# Nanobody variants against a ribonuclease P protein

The target was the ribonuclease P protein component from the Patescibacteria group.

Target sequence: MLPKKQRIKKGDFAELIRSGRSFYSPNLTLRAMKDNREVKTKSLMAVVVSKKVATKAVTRNFLKRRLKYALVKKSKELRNGFLIAFWLKKDLSKTKYADFEAEVVALLKQANLLNA

Starting nanobody, numbered sequentially and not by an antibody scheme: QVQLVESGGALVQPGGSLRLSCAASGFTVSDYDMRWYRQAPGKEREWVAYINPKGEGTSYEDSVKGRFTISRDDARNTVYLQMNSLKPEDTAVYYCAKESIGEYGEPTLSWGQGTQVTVSS

Folding the sequences together gives this model.
């Protein structure tokens, strides 16, 4: 579960949709932008799994938890001062966690969101 | 109705040059993020180049930096990919893509049919 201080707020999510830059992988989409209003704070994050991806709520919640867990594991390496959102494009409930995590990390690197 | 039609793919020798075109209809290319992707045999589609709505913001995948240039002609509603110093590793079907926002806020890509580029002796 993402800590409350790392959760994106509704107004910031709307701005991310309007102004962010997207990065795409086979199963995930990452959208990010600099948080010009709170430059010195930790990056704020959102995870989206829609009914289009999985019709059952239990499956959507499982997938959200896996995404959030991967993000929490990388929190020390994550750059500060960004708004970040992930969308899952496919039901990955049967995918090995390690493969799932690798795809998340690859997108974060592509977006230059990890500290060197 | 949104359509993207890629053209200009050909068989070329290593070191050669080629310009791909992406003719767009149903939308104005200068209003959207436009992208080139490529798909080599047996591999997944991979990002190549990006141009923002203002045309001043471009970026490239590392292996093509300095060799490929994305541009557009707003009067012709067309996006281009100029490819120089072509290598056999550049062999792929090249796709033009338009980004849009879906019903759940998700960024999504619309694709053209693709154009084949083959770099070989």

Every structure and effect reported here came from a model's prediction of the interface, not from measurement.

## CDR3 around target Tyr24 and Trp87

The first design carried Leu109Trp in the binder's CDR3, and its predicted binding was weaker than that of the starting nanobody. Leu109 had rested against target Tyr24, whereas the tryptophan variant could not be placed on the target with confidence. The indole may have been too bulky for the space beside that ring.

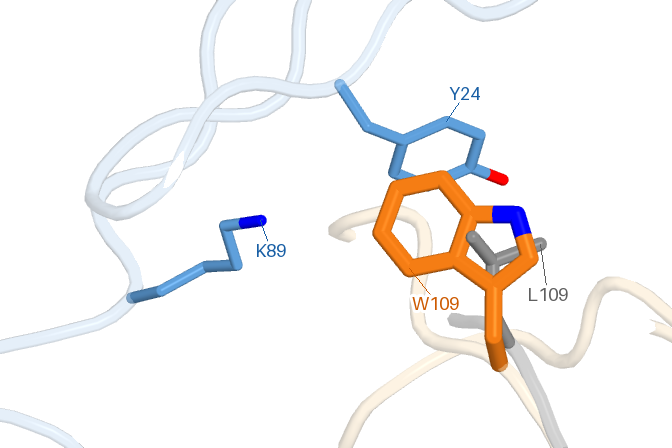
Leu109Trp overlaid on the earlier pose, with the old side chain in gray, the new one in orange and target Tyr24 and Lys89 in blue. Throughout, dashed lines are the polar contacts of just the one model drawn; a bond that most other predictions lack is treated as absent in the text.

Glu99Asn and Tyr104Phe, both in CDR3, together weakened predicted binding. Binder Glu99 had formed a salt bridge with target Arg31 and hydrogen bonds to target Ser22 and Tyr24. Binder Tyr104 had touched target Ser50 and hydrogen-bonded through its backbone to target Trp87. No reliable complex emerged for the variant. Losing the negative charge was a plausible cause, but the two replacements were not tested apart.

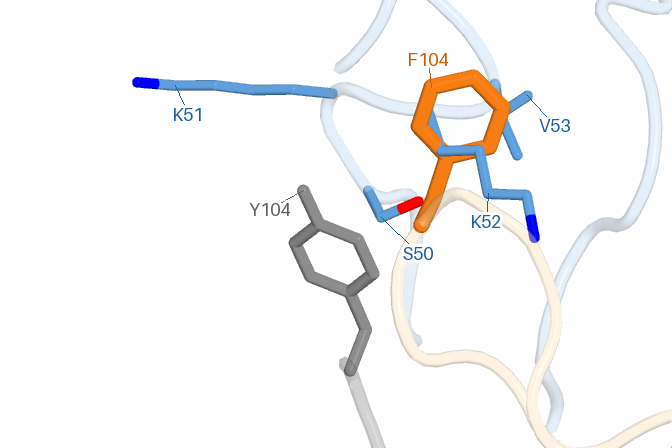
Tyr104Phe laid onto the earlier pose, beside target Ser50, Lys51, Lys52 and Val53.

With Pro107Ile, predicted binding was also weaker. This CDR3 proline had nestled among Ser22, Tyr24, Thr29, Arg31 and Trp87 on the target's strands, and with isoleucine the binder's position became uncertain. Proline is compact and restricts its own backbone, so a branched side chain could have disturbed both the fit and the shape of the loop.

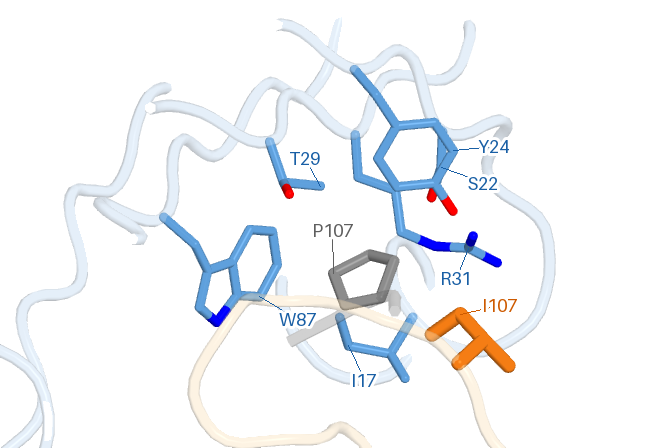
Pro107Ile among target Ile17, Ser22, Tyr24, Thr29, Arg31 and Trp87.

Pairing Tyr104Leu with Leu109Arg gave weaker predicted binding, so the starting nanobody remained the working design. The original side chains had met target Ser50 and Tyr24, respectively, and the new ones could not be assigned dependable contacts. A positive charge at binder position 109 may have been a poor substitute for a hydrophobic contact, though its share of the loss was unknown.

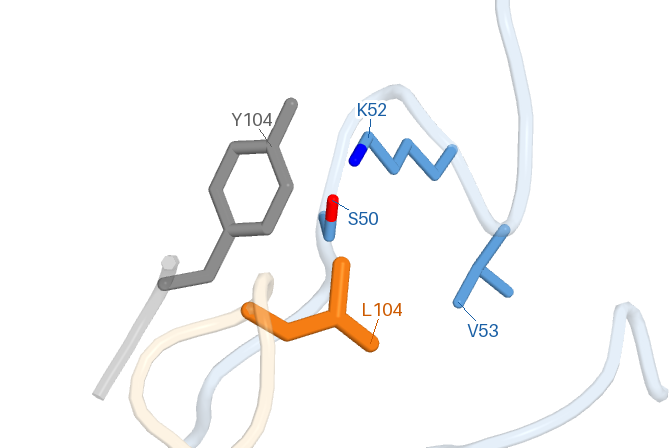
Tyr104Leu near target Ser50, Lys52 and Val53.

## CDR3 between the target's helix and strands

Gly105Arg made predicted binding much stronger. The binder's glycine had only grazed target Ile17 and Trp87, while the arginine lay against Phe13 and Ile17 on a target helix. Arginine has a long aliphatic stem and a flat guanidinium group, which probably covered hydrophobic surface that glycine left open. The gain came even though binder Arg35 now sat near the like-charged target Arg21. This variant became the working design.

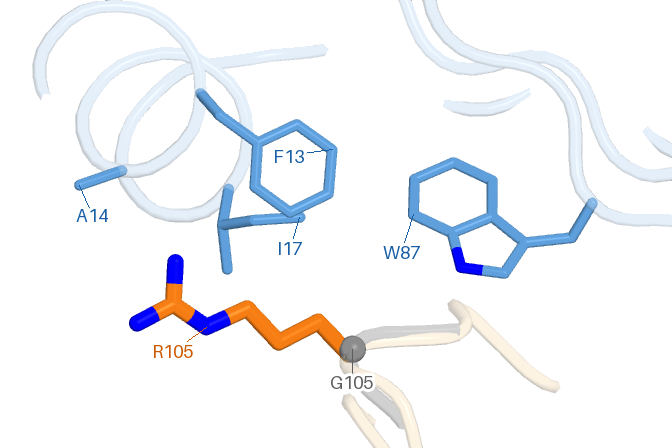
Gly105Arg with target Phe13, Ala14, Ile17 and Trp87.

At the next CDR3 position, Glu106Tyr left predicted binding much weaker. Glu106 had leaned on target Trp87, and the tyrosine variant had no well-defined placement. An aromatic ring can pair well with tryptophan, but here it may have lacked room. The glutamate's charge could also have suited this basic target, although no salt bridge was seen for it.

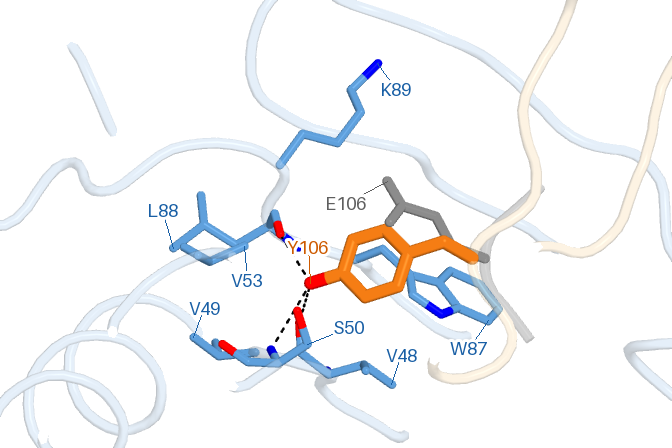
Glu106Tyr with nearby target residues, including Val48, Ser50, Trp87 and Lys89.

Glu99Leu likewise weakened predicted binding greatly. In the working design, Glu99 lay against target Tyr24, hydrogen-bonded to it and paired with target Arg31. With leucine, the model found no convincing arrangement of the two proteins. Leucine is similar in size but can make neither polar interaction, which suggested that filling the space was not enough.

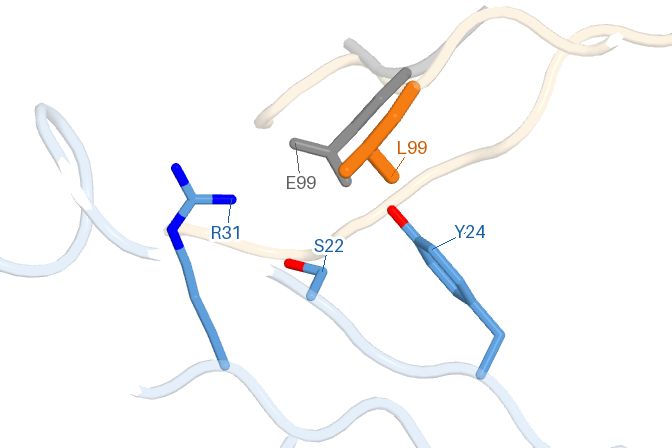
Glu99Leu superimposed on the earlier pose, with target Ser22, Tyr24 and Arg31.

A design combining Arg105Gly with Glu106Pro was predicted to bind much more weakly. It gave up the side chain that covered target Phe13 and Ile17, changed the one beside target Trp87, and yielded no trustworthy complex. Returning to glycine undid a large gain, and proline may have added backbone strain. The working design kept Arg105 and Glu106.

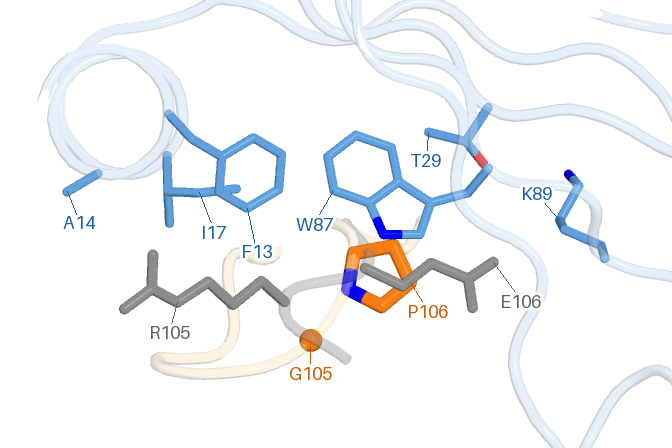
Arg105Gly and Glu106Pro with target Phe13, Ala14, Ile17, Thr29, Trp87 and Lys89.

## CDR2 and the CDR3 contact surface

In CDR2, Glu56Asp strengthened predicted binding and joined Arg105 in the working design. The replacement kept the negative charge and shortened the side chain by one methylene group. Neither residue made a consistent contact with the target, so the contacts did not explain the gain.

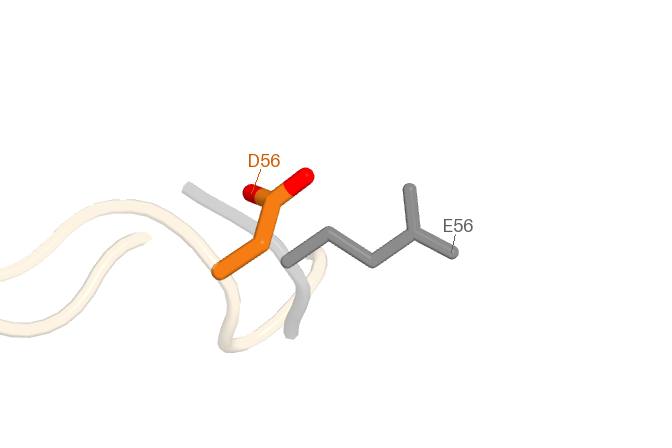
Glu56Asp, with no target residue close enough to be drawn.

When Ser59Arg in CDR2 was combined with Tyr104Ala in CDR3, predicted binding became much weaker. Binder Ser59 had hydrogen-bonded to target Arg21, and the side chain of binder Tyr104 had met target Ser50. How the variant would sit was unresolved. An arginine at position 59 could have traded a hydrogen bond for charge repulsion, but this design did not separate that from the loss of the ring.

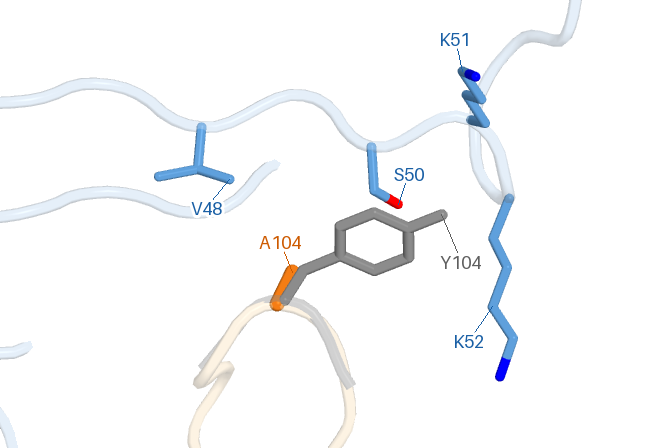
Tyr104Ala beside target Val48, Ser50, Lys51 and Lys52.

Glu99Tyr produced much weaker predicted binding. The glutamate's links to target Tyr24 and Arg31 gave way to an interface that could not be modelled reliably. Tyrosine can form hydrogen bonds, but it is larger and uncharged. Taken with the leucine and asparagine designs, this pointed to the salt bridge as an important part of what binder Glu99 supplied.

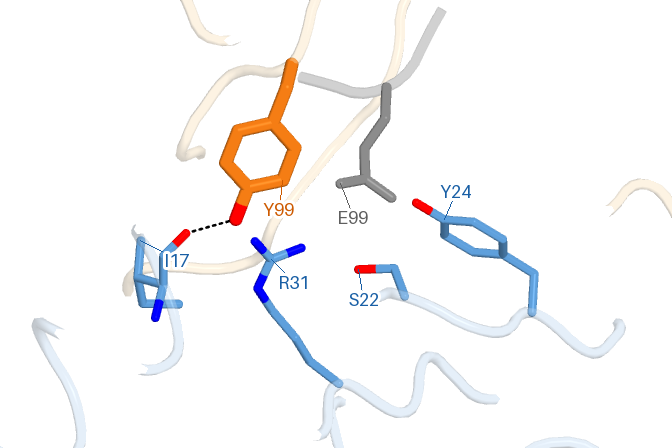
Glu99Tyr with target Ile17, Ser22, Tyr24 and Arg31.

The CDR3 replacements Ile101Leu and Leu109Ile together made predicted binding much weaker. Binder Ile101 had contacted target Ile17 and binder Leu109 had contacted target Tyr24, but the variant settled into no clear position. Both replacements preserved size and hydrophobicity while moving a branch point, so side-chain shape seemed to matter at one or both sites.

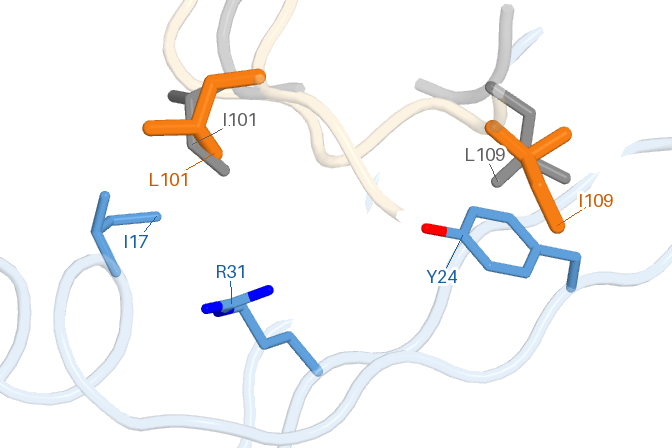
Ile101Leu and Leu109Ile with target Ile17, Tyr24 and Arg31.

Pro53Gly and Thr58Ile, both in CDR2, gave stronger predicted binding and were carried into the working design. Neither position engaged the target steadily before or after, leaving the result unexplained by contacts. Glycine frees the backbone and isoleucine adds hydrophobic bulk, so an indirect effect on the loop was possible. Neither replacement could be credited alone.

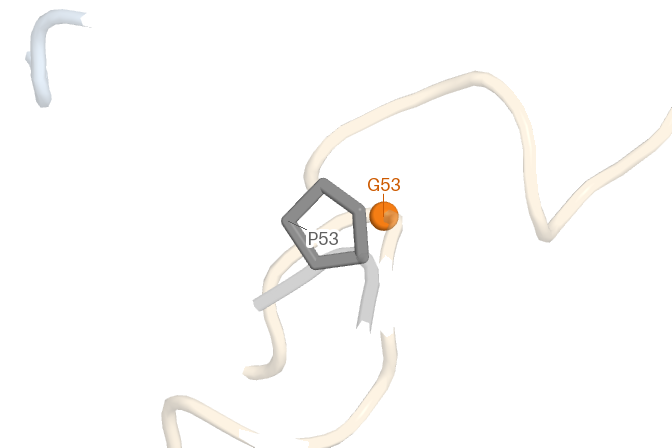
Pro53Gly, with no target residue within drawing distance.

## Contacts along target Arg21 to Tyr24

With Tyr50Trp in CDR2 and Leu109Val in CDR3, predicted binding was much weaker. Tryptophan still lay against target Arg21 and valine still reached target Tyr24, as their predecessors had. Binder Arg35 also lost its close approach to target Arg21, which might have been expected to help. The contacts therefore offered no clear reason, though the larger ring or the shorter aliphatic side chain may have fitted less well.

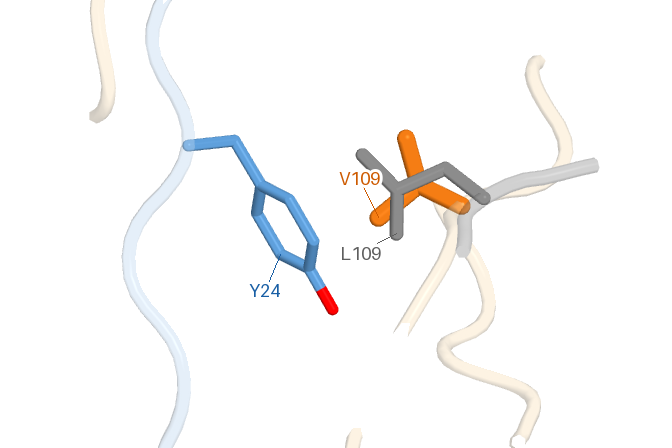
Leu109Val next to target Tyr24.

Arg35Gln in CDR1, made together with Tyr104Leu, weakened predicted binding sharply. Binder Arg35 had hydrogen-bonded to the backbone of target Ser22 and rested on target Tyr24, while the shorter glutamine only brushed them. Binder Tyr104 by now touched target Ser50 and Lys52, and leucine kept the Lys52 contact but lost Ser50 and the backbone hydrogen bond to target Trp87. Any relief from removing a positive charge near target Arg21 was apparently outweighed by these combined losses.

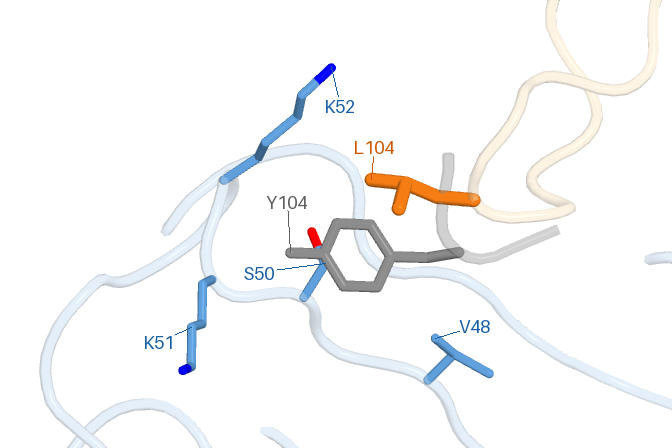
Tyr104Leu with target Val48, Ser50, Lys51 and Lys52.

## The middle of CDR3

Arg105Val led to much weaker predicted binding. Valine contacted target Phe13 and Ile17 just as arginine had, so merely touching those residues did not account for arginine's advantage. Since both glycine and valine fared far worse, the position seemed to benefit from arginine's reach or its guanidinium group more than from hydrophobicity alone.

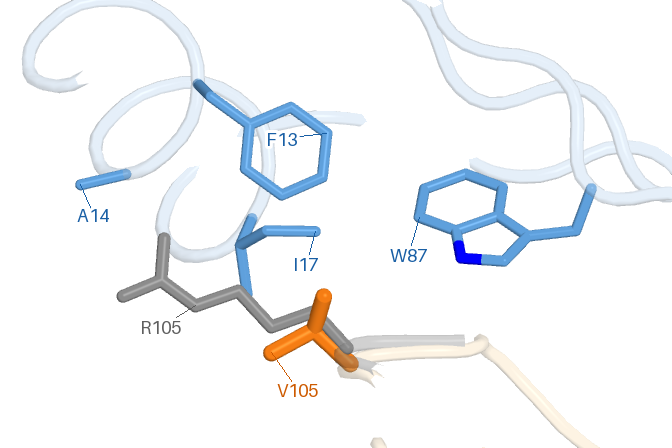
Arg105Val beside target Phe13, Ala14, Ile17 and Trp87.

The Pro107Leu design was predicted to bind far more weakly than the working design. Proline had still been seated among target Ser22, Tyr24, Thr29, Arg31 and Trp87, and leucine left the binding arrangement in doubt. As with isoleucine, a larger hydrophobic side chain apparently could not stand in for the compact, rigid ring.

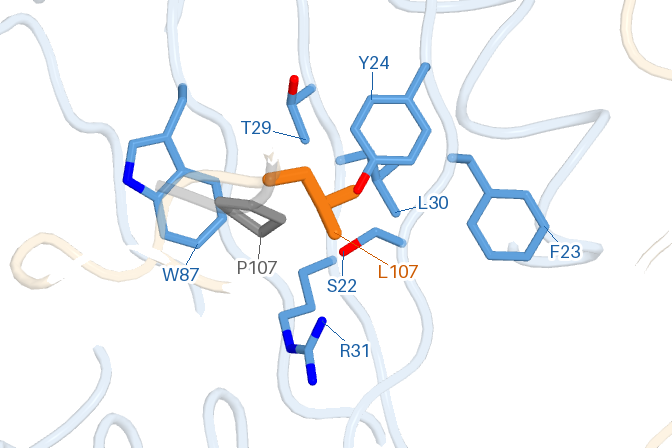
Pro107Leu overlaid on the earlier pose, among target residues including Ser22, Tyr24, Thr29, Arg31 and Trp87.

After Tyr104Ser, predicted binding was essentially unchanged, and the working design kept its tyrosine. Serine made no lasting target contact, whereas tyrosine had touched target Ser50 and Lys52 and hydrogen-bonded through its backbone to target Trp87. Those interactions thus appeared dispensable. This hinted that the partner replacements drove the losses in the earlier pairs involving position 104, although phenylalanine, leucine and alanine were never tried there alone.

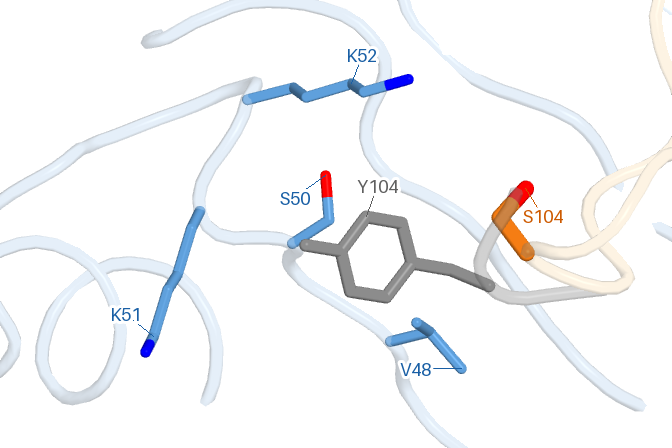
Tyr104Ser near target Val48, Ser50, Lys51 and Lys52.

## The whole interface

The best design overall carried Pro53Gly, Glu56Asp, Thr58Ile and Gly105Arg. Its complex was modelled with confidence, and its predicted binding was much stronger than that of the starting nanobody.

Final sequence: QVQLVESGGALVQPGGSLRLSCAASGFTVSDYDMRWYRQAPGKEREWVAYINGKGDGISYEDSVKGRFTISRDDARNTVYLQMNSLKPEDTAVYYCAKESIGEYREPTLSWGQGTQVTVSS

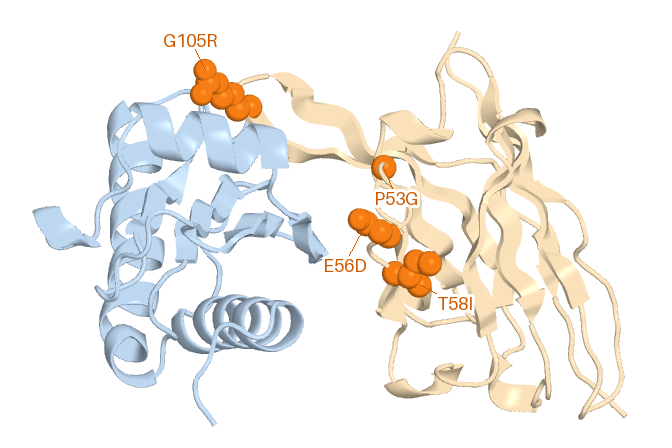
The final complex, with the target in pale blue, the binder in pale orange and the side chains that differ from the start as orange spheres.

The predictions favored a binder whose CDR3 covered both the target's strands and the neighboring helix. Single replacements gave the clearest support to an acidic Glu99 facing target Tyr24 and Arg31, a compact Pro107 on the strands, a long Arg105 across target Phe13 and Ile17, and Glu106 rather than tyrosine beside target Trp87.

Paired replacements gave less direct support for keeping the binder's aliphatic Ile101 and Leu109 against target Ile17 and Tyr24, its Arg35 within hydrogen-bonding reach of the target Ser22 backbone, and its aromatic Tyr50 and small, polar Ser59 at target Arg21. Binder position 104 tolerated serine, while Asp56 and the Gly53 and Ile58 pair helped without steady target contact. The predictions argued against neutralizing binder position 99, shortening 105, adding bulk at 106, 107 or 109, and assuming that similar hydrophobic side chains were interchangeable.